Substitutions in a minibinder against a P-II nitrogen regulatory protein

The target was a bacterial nitrogen regulatory protein of the P-II family.

Target sequence: MKFSVLVAIVSEELEDKAIDIARKEGAGGVTILHGTGIGLKEKKIFFGLTYEGRESILLFVLEKKLALKVLKALNRELDLEKEEHGIAFTIPIEHLGGINKEELSKFQEEIEEEI

Starting binder sequence: GSSIEPIVLALPVDSDEPIVAKAKAGGQEVTVVLRFNVRDDDDDDEELVNLRIEIYAEDGEFLYSFDAEFRRRR

This is the structural model for those sequences.
């Protein structure tokens, strides 16, 4: 059984919608971070954001297949790939150095079955 | 609520090593680089963590960066 971190960066206006989409697909918990994005002035506004764009970073730790399912739902329902309203991606947990192994093992036990 | 605890604990916030991933945005493939930096907390036994995310075009051109900070307990 393999796990991934699903990361979604969206404007603050889309934060609640993104969380609802993920929960409907079966995501349990989410870490929500708020920050500011900066894009290249000489390029077109990336993600539909300006220099001062305020962003929400959503972090989900999910089994790999569920992470892909949520990622697809986010891309579809938020038009991330077409409208440049944000970005979503997954990171395999085995690429995450310094992972707390005890907590990860507890998380894996919660998702122990039916994969 | 604070249902975020298990997910935060799974993040490698104690590592200085960057994490590299691939994604699609705006109809193109991009490379995403994530870094966590943990700083000494003040007096409350909490740590201040900075997350930086940088996004590069397929040809390596810098497109976008994002910075966020959060606190966690030790």

Every structure and outcome here came from a model's prediction, and none from an experiment.

Design 1. On the starting binder, Leu9Arg/Ser65Leu/Asp67Phe appeared highly beneficial to predicted binding. Arg9, in the binder's helix, formed a salt bridge with target Glu110, where leucine had no steady partner. On the fourth strand, positions 65 and 67 kept their backbone hydrogen bonds to target Ile38 and Thr36, and Phe67 added nonpolar packing against both. Either gain could have helped, but the pose also shifted, so no substitution earned sole credit. All three were carried forward as the running best.

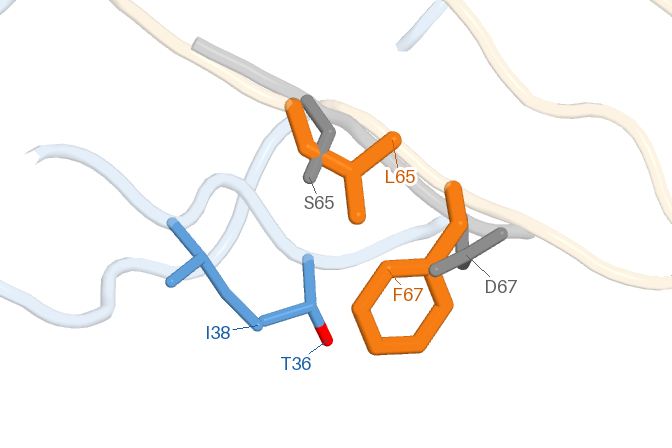
Asp67Phe and Ser65Leu beside target Thr36 and Ile38, with old side chains gray, new ones orange and target residues blue. In every panel, a dashed line is a polar contact in that particular model; the text counts only contacts that most of the models share.

Design 2. With Ser2Asp/Leu34Glu/Leu51His, the binder was predicted to bind far less tightly. The model could not place it reliably, leaving no new contacts to read. Ser2 had hydrogen-bonded to the backbone of target Ile32, while both leucines had only grazed hydrophobic target residues. Polar groups may have suited those greasy surroundings poorly.

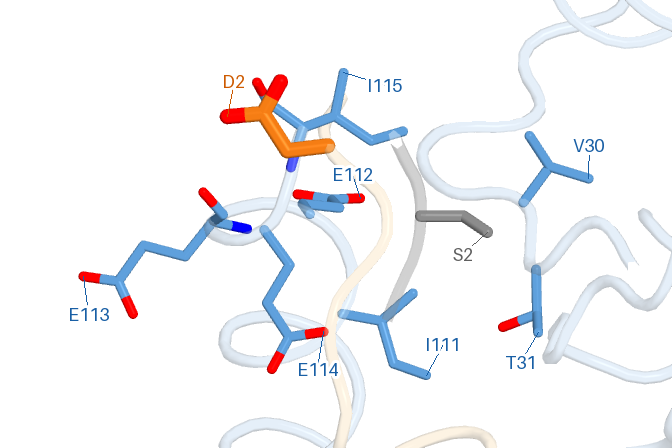
Ser2Asp, laid onto the earlier pose, near target Val30, Thr31 and Glu114.

Design 3. Grafting Leu11Glu/Ala25Gln/Glu61Ile/Phe66Pro onto the running best greatly loosened its predicted grip, and no dependable pose emerged. Leu11 had rested against target Val5 and Ile91, Ala25 against Ile87, and Phe66 against Ile9, Gly37 and Glu55. Proline lacks a backbone NH and tends to disrupt strands, so it was one suspect, as was the charge replacing Leu11.

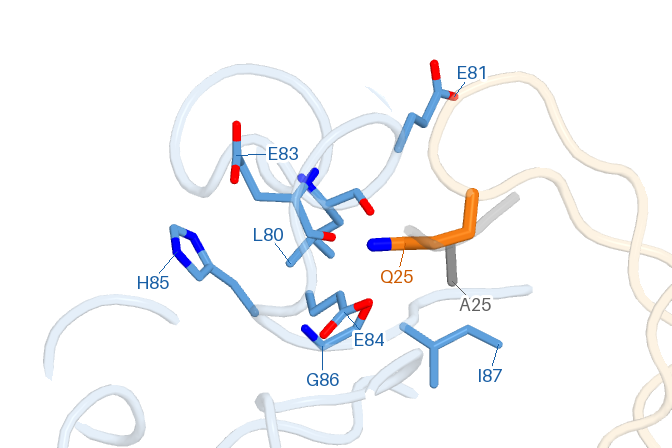
Ala25Gln, laid onto the earlier pose, near target Leu80, Glu81 and Ile87.

Design 4. Given Ala10Thr/Ile19Thr/Tyr64Phe, the model expected sharply diminished binding. Binder position 10 traded target Ile93 and Phe107 for Leu96, while Thr19 still met Ile91. Phe64 kept target Gly39 and Phe46 and reached Phe47, but let go of Ile38 and Leu49. Binder Ile7, Leu11 and Ala21 also lost packing, although Leu34 gained some. The threonines may have been too polar for this hydrophobic face.

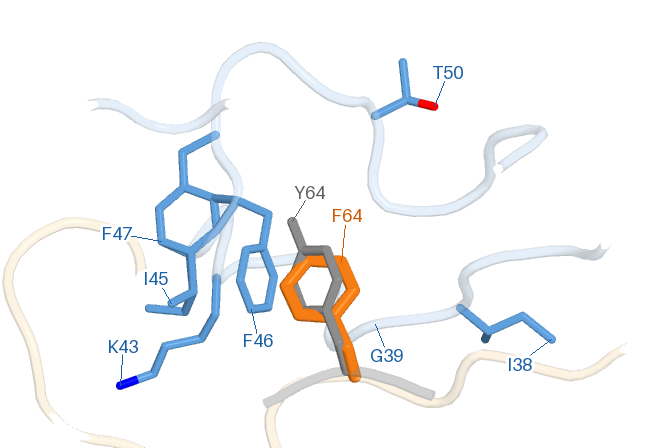
Tyr64Phe near target Ile38, Gly39, Phe46 and Phe47.

Design 5. In terms of predicted binding, Ser3Gly/Tyr64Gln/Leu65Ala was a step backward from the running best. Gly3 lost serine's backbone hydrogen bond to target Thr31, and Gln64 held Gly39 and Phe46 but not Ile38 or Leu49. Ala65 preserved the backbone pairing with target Ile38. A floppier N-terminus and thinner packing along the strand could both have contributed.

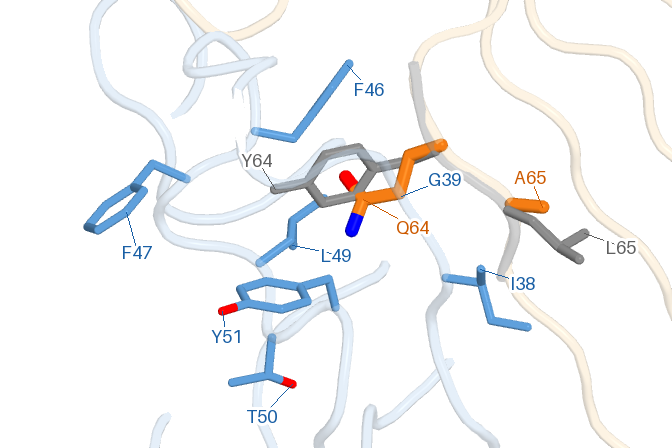
Tyr64Gln and Leu65Ala near target Ile38, Gly39, Phe46 and Leu49.

Design 6. For Ile4Leu/Val32Arg/Phe66Arg, predicted binding went down steeply, and the binder's placement became uncertain. Ile4 had only brushed the target, but Val32 had leaned on target Phe89, and Phe66 on Ile9, Gly37 and Glu55. Crowding long, charged side chains into those packed sites probably cost more than any pairing with Glu55 could repay.

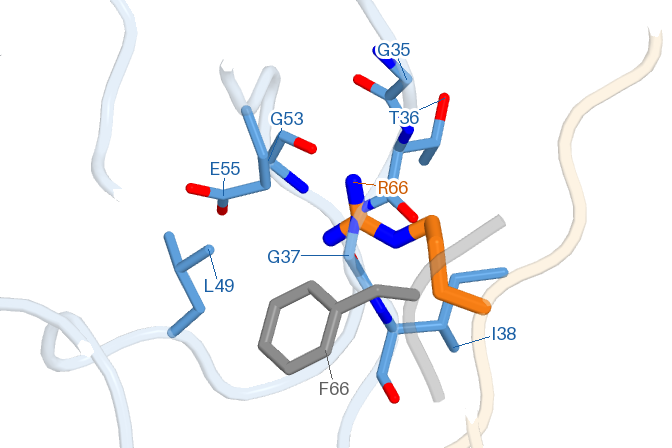
Phe66Arg, laid onto the earlier pose, near target Thr36, Gly37 and Glu55.

Design 7. Ile4Leu/Pro6Ala/Arg9Lys/Tyr64Arg appeared beneficial to predicted binding. Arg64 gave up tyrosine's packing with target Gly39, Phe46 and Leu49, but lay along Gly37 and Ile38, hydrogen-bonded to the Gly37 backbone and formed a salt bridge with Glu55. Arginine seemed suited to this spot, with a nonpolar stem for packing and a charged tip for the acid.

In the helix, Leu4 settled against target Thr31 and made a backbone hydrogen bond to it, Lys9 kept the bridge to Glu110, and Ala6 remained peripheral. Credit could not be divided among the four, and all entered the new running best.

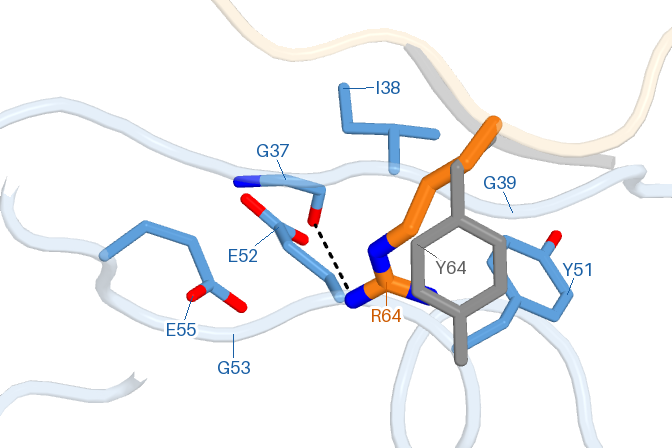
Tyr64Arg near target Gly37, Ile38 and Glu55.

Design 8. With Ser2Leu/Ala10Met/Ala21Trp/Phe67Tyr, the binder was expected to bind far less tightly, and the model settled on no trustworthy arrangement. Ser2 had been hydrogen-bonded to target Gly29, Thr31 and Val61, a network that leucine, lacking a hydroxyl, could not fully reproduce. Ala10 and Ala21 had sat against target Ile93 and Phe89, where there may have been no room for bulk.

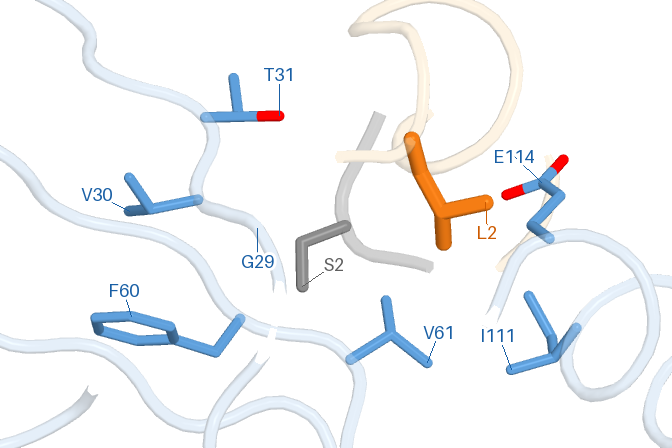
Ser2Leu, laid onto the earlier pose, near target Gly29, Thr31 and Val61.

Design 9. Grafting Gly27Lys/Val32Ala/Leu34Asp/Arg64Leu onto the running best severely weakened its modelled grip and left the pose in doubt. Leucine could not supply Arg64's salt bridge, and Gly27 had made a backbone hydrogen bond with target Glu81. Val32 and Leu34 had both covered target Phe89, so shrinking one and charging the other probably spoiled that patch.

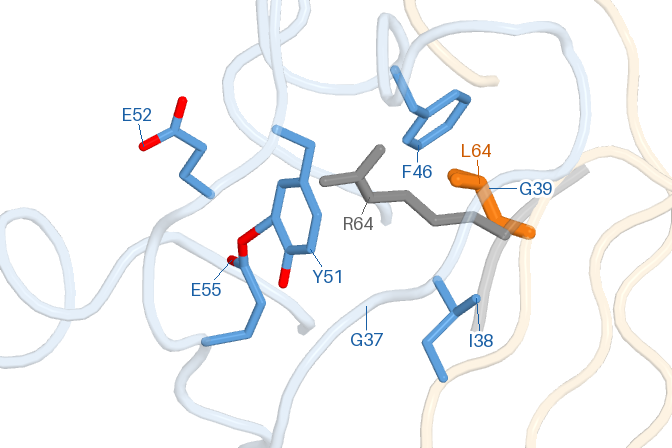
Arg64Leu near target Gly37, Ile38 and Glu55.

Design 10. Given Ala6Gly/Lys9Arg/Ile55Ser/Arg64Phe, the model expected much diminished binding. Phe64 still lay against target Gly37 and Ile38, but without the hydrogen bond or the bridge to Glu55. Arg9 paired with target Glu103 instead of Glu110, Gly6 and Ser55 made no lasting contact, and binder Leu4 lost its bond to Thr31. Arginine at 9 had served in an earlier running best, so the other substitutions seemed likelier causes.

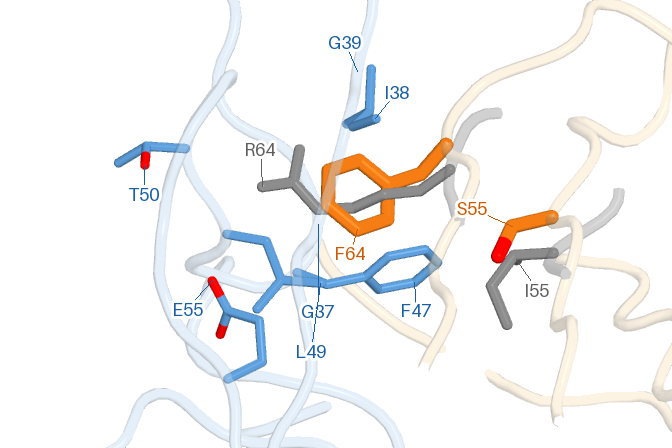
Arg64Phe and Ile55Ser near target Gly37, Ile38, Phe47 and Glu55.

Design 11. In terms of predicted binding, Ile19Val/Ile55Val/Phe70Met was neither a gain nor a loss, and the running best stayed. Val19 kept target Ile91 but lost Leu96, Val55 picked up Phe47, and Met70 took over the contact with Leu33. Binder Leu51 gained packing while Leu34 and Ile53 shed some. These hydrophobic exchanges apparently balanced out.

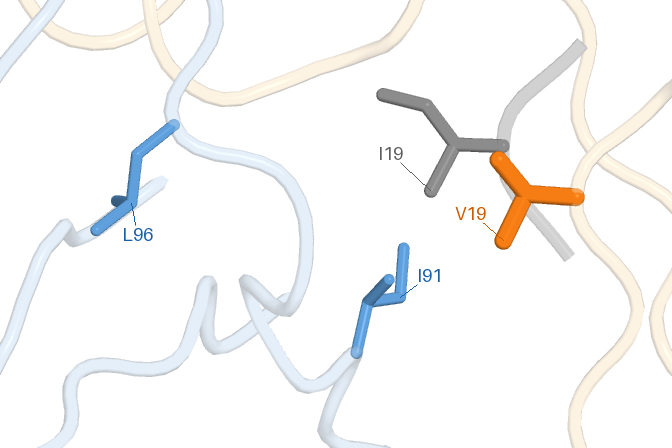
Ile19Val near target Ile91 and Leu96.

Design 12. For Leu4His/Leu11Ala/Ala25Phe/Leu51Gln, predicted binding fell a long way, with no credible docking to inspect. Leu4 had engaged target Thr31, Leu11 had covered Val5, and Ala25 had fitted against Ile87. Removing leucines may have stripped away nonpolar surface, and a phenyl ring may have overfilled the space at 25.

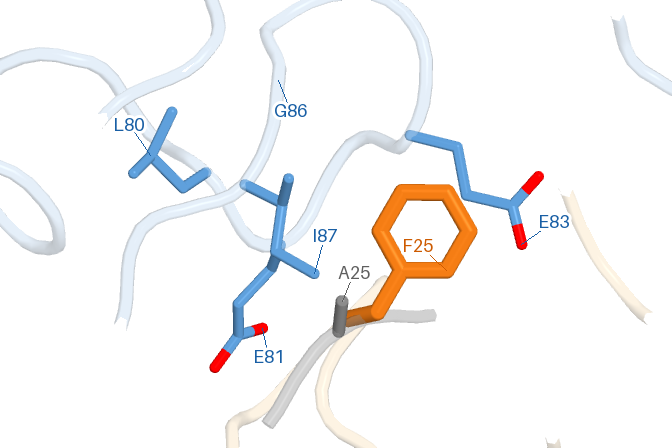
Ala25Phe near target Leu80, Glu81 and Ile87.

Design 13. Ser2Ile/Ile19Leu/Phe66Ile/Phe67Tyr appeared detrimental to predicted binding. Ile2 exchanged serine's hydrogen bonds for packing against target Val61, Ile111 and Glu114, and binder Leu4 also lost its bond to Thr31. Ile66 kept target Ile9 and gained Ile57, but left Gly37 and Glu55. Leu19 and Tyr67 preserved their predecessors' contacts, which pointed tentatively to positions 2 and 66.

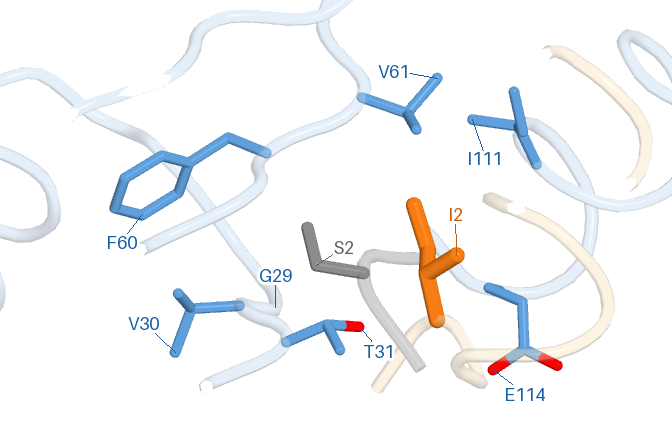
Ser2Ile near target Gly29, Thr31, Val61, Ile111 and Glu114.

Design 14. With Ile53Ala/Glu61Gln/Leu63Val, the binder was predicted to bind much less tightly. Ala53 scarcely reached target Ile9, whereas isoleucine had packed against both Ile9 and Ile57, and neutral Gln61 lost the salt bridge to Lys43. Binder Ala25 and Leu34 lost packing too. Val63 gained a backbone hydrogen bond with target Leu40, apparently too little to compensate.

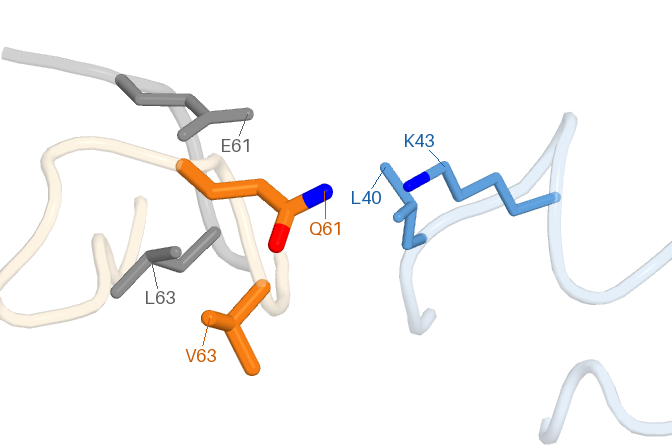
Leu63Val and Glu61Gln beside target Leu40 and Lys43.

Design 15. Grafting Leu4Glu/Ala6Leu/Lys9Ser/Ile19Gly onto the running best greatly loosened its computed grip. Glu4 no longer held target Thr31, Leu6 found no steady partner, Ser9 lost the bridge to Glu110, and Gly19 only skimmed Ile91 and Leu96. The pose shifted, plausibly because the helix and first strand had lost their footholds together.

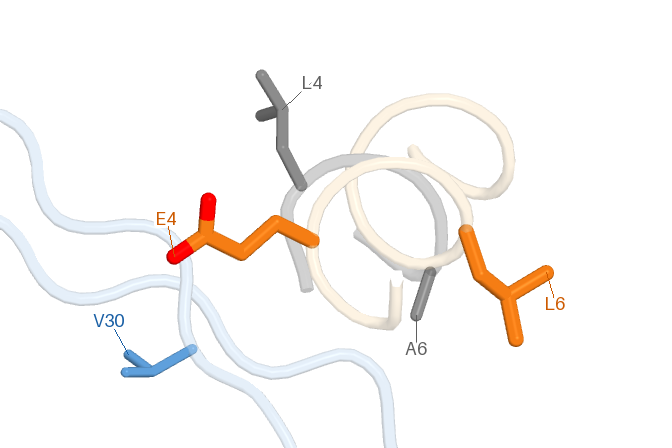
Leu4Glu and Ala6Leu near target Val30, with the old binder laid onto the new pose.

Design 16. Given Lys9His/Gly26Lys/Val32Leu/Leu34Ile, the model expected greatly diminished binding and could not position the binder with confidence. Gly26 had made backbone hydrogen bonds with target Leu80, Glu81 and Glu83, in a loop that may have needed glycine's conformational freedom. Mostly neutral histidine was also a poor substitute for lysine opposite target Glu110, and even the mild swaps over Phe89 could not be cleared.

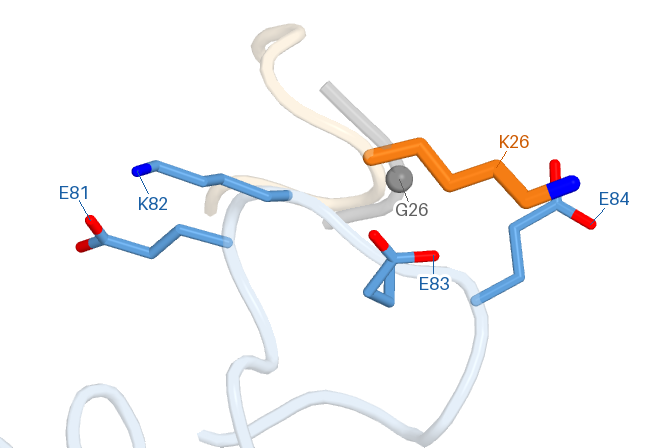
Gly26Lys, laid onto the earlier pose, near target Glu81, Lys82, Glu83 and Glu84.

Design 17. In terms of predicted binding, Pro12Ile/Leu34Val/Leu65Met was a step down from the running best. Position 12 left target Leu96, and the shorter Val34 kept Phe89 but lost Ile91. Met65 retained the backbone bond to target Ile38. The pose moved and binder Leu4, Ile7 and Ala10 lost contacts, perhaps because the rigid proline had helped position the helix.

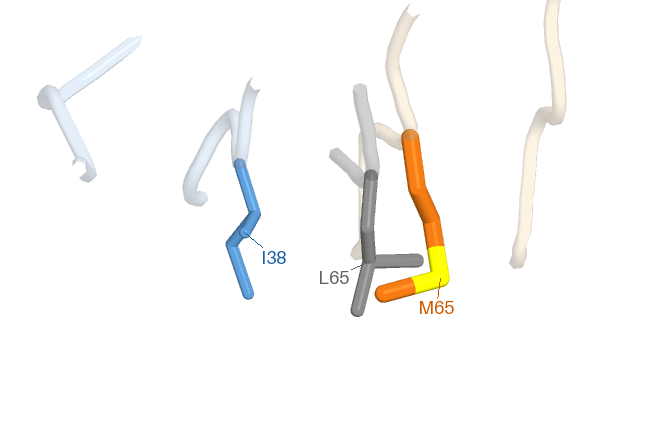
Leu65Met beside target Ile38.

Design 18. For Arg64Tyr/Leu65Ser/Phe67Asp/Ala68Val, predicted binding went down. This restored the starting residues at 64, 65 and 67. Tyr64 packed broadly, including against target Phe46, Phe47 and Leu49, but offered Glu55 a hydrogen bond in place of a salt bridge. Asp67 kept the backbone pairing yet lost the packing with target Thr36 and Ile38. Val68's new contact with target Leu33 and Ile57 did not appear to offset those losses.

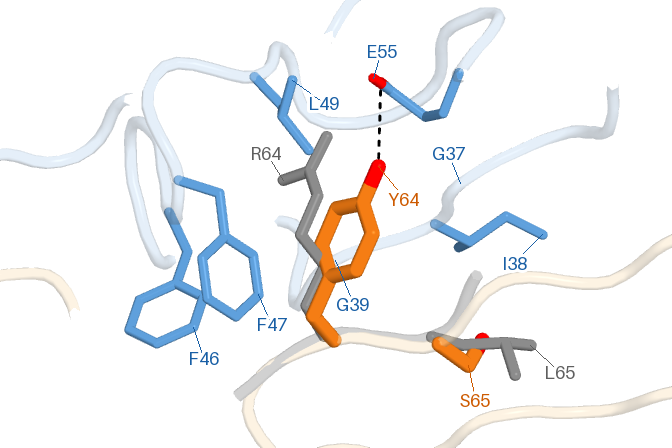
Arg64Tyr and Leu65Ser near target Ile38, Phe46, Phe47 and Glu55.

Design 19. Ser3Asn/Ala21Asn/Phe62Ile appeared detrimental to predicted binding. Asn3 switched its hydrogen bond from target Glu114 to Thr31, Asn21 brought a polar amide against Phe89, and Ile62 still met Leu40. Binder Arg64 lost its bond to target Gly37, and Ile53 and Phe67 lost some packing. These scattered changes did not single out a cause.

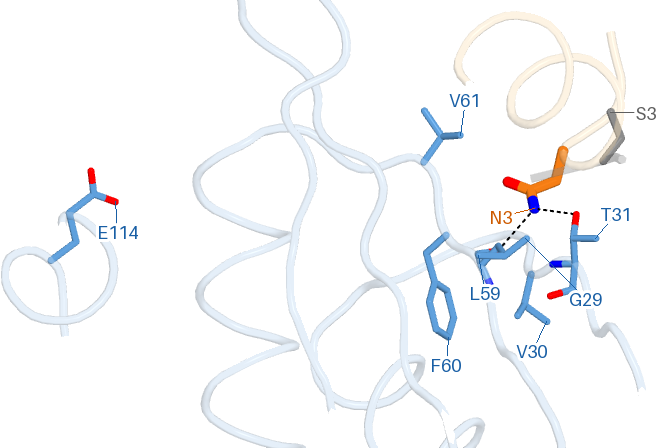
Ser3Asn near target Gly29, Val30, Thr31 and Glu114.

The best design overall was design 7, carrying Ile4Leu/Pro6Ala/Leu9Lys/Tyr64Arg/Ser65Leu/Asp67Phe relative to the start. Its predicted binding was far better than the starting binder's, and its interface was modelled with confidence.

Final binder sequence: GSSLEAIVKALPVDSDEPIVAKAKAGGQEVTVVLRFNVRDDDDDDEELVNLRIEIYAEDGEFLRLFFAEFRRRR

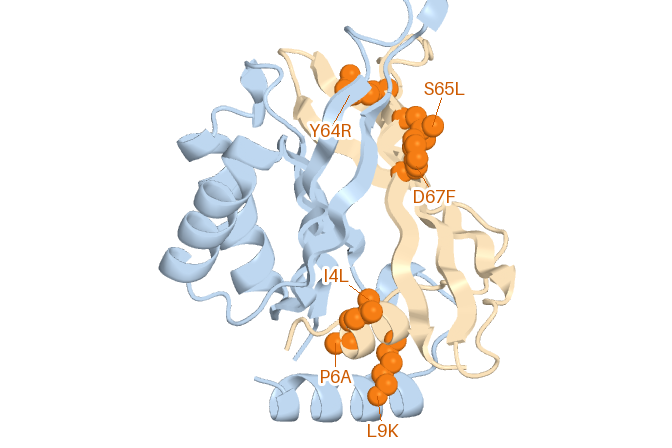
The whole final complex, with the target pale blue, the binder pale orange and side chains that differ from the start as orange spheres.

Because substitutions always came in groups, the preferences at single positions remained inferences. The predictions favored a binder strand paired with target Thr36 and Ile38, with arginine at 64 reaching Glu55 and aromatic rings at 66 and 67. Position 65 kept its backbone bond with serine, leucine, alanine or methionine.

They also favored hydrophobic cover for target Val5, Ile9, Ile57, Ile87, Phe89, Ile91, Ile93 and Leu96. This came from binder Leu11, Pro12, Ile19, Val32, Leu34 and Ile53, with small alanines at 10, 21 and 25. Around that face, the preferred design used Ser2 and Leu4 to hold target Thr31, a positive charge at 9 for Glu110, a negative charge at 61 for Lys43, and glycines at 26 and 27 beside Glu81.

The predictions argued against polar or charged groups on the hydrophobic face, bulk at the alanines and glycines, proline in the pairing strand, and the loss of the salt bridges or Ser2's hydrogen bonds.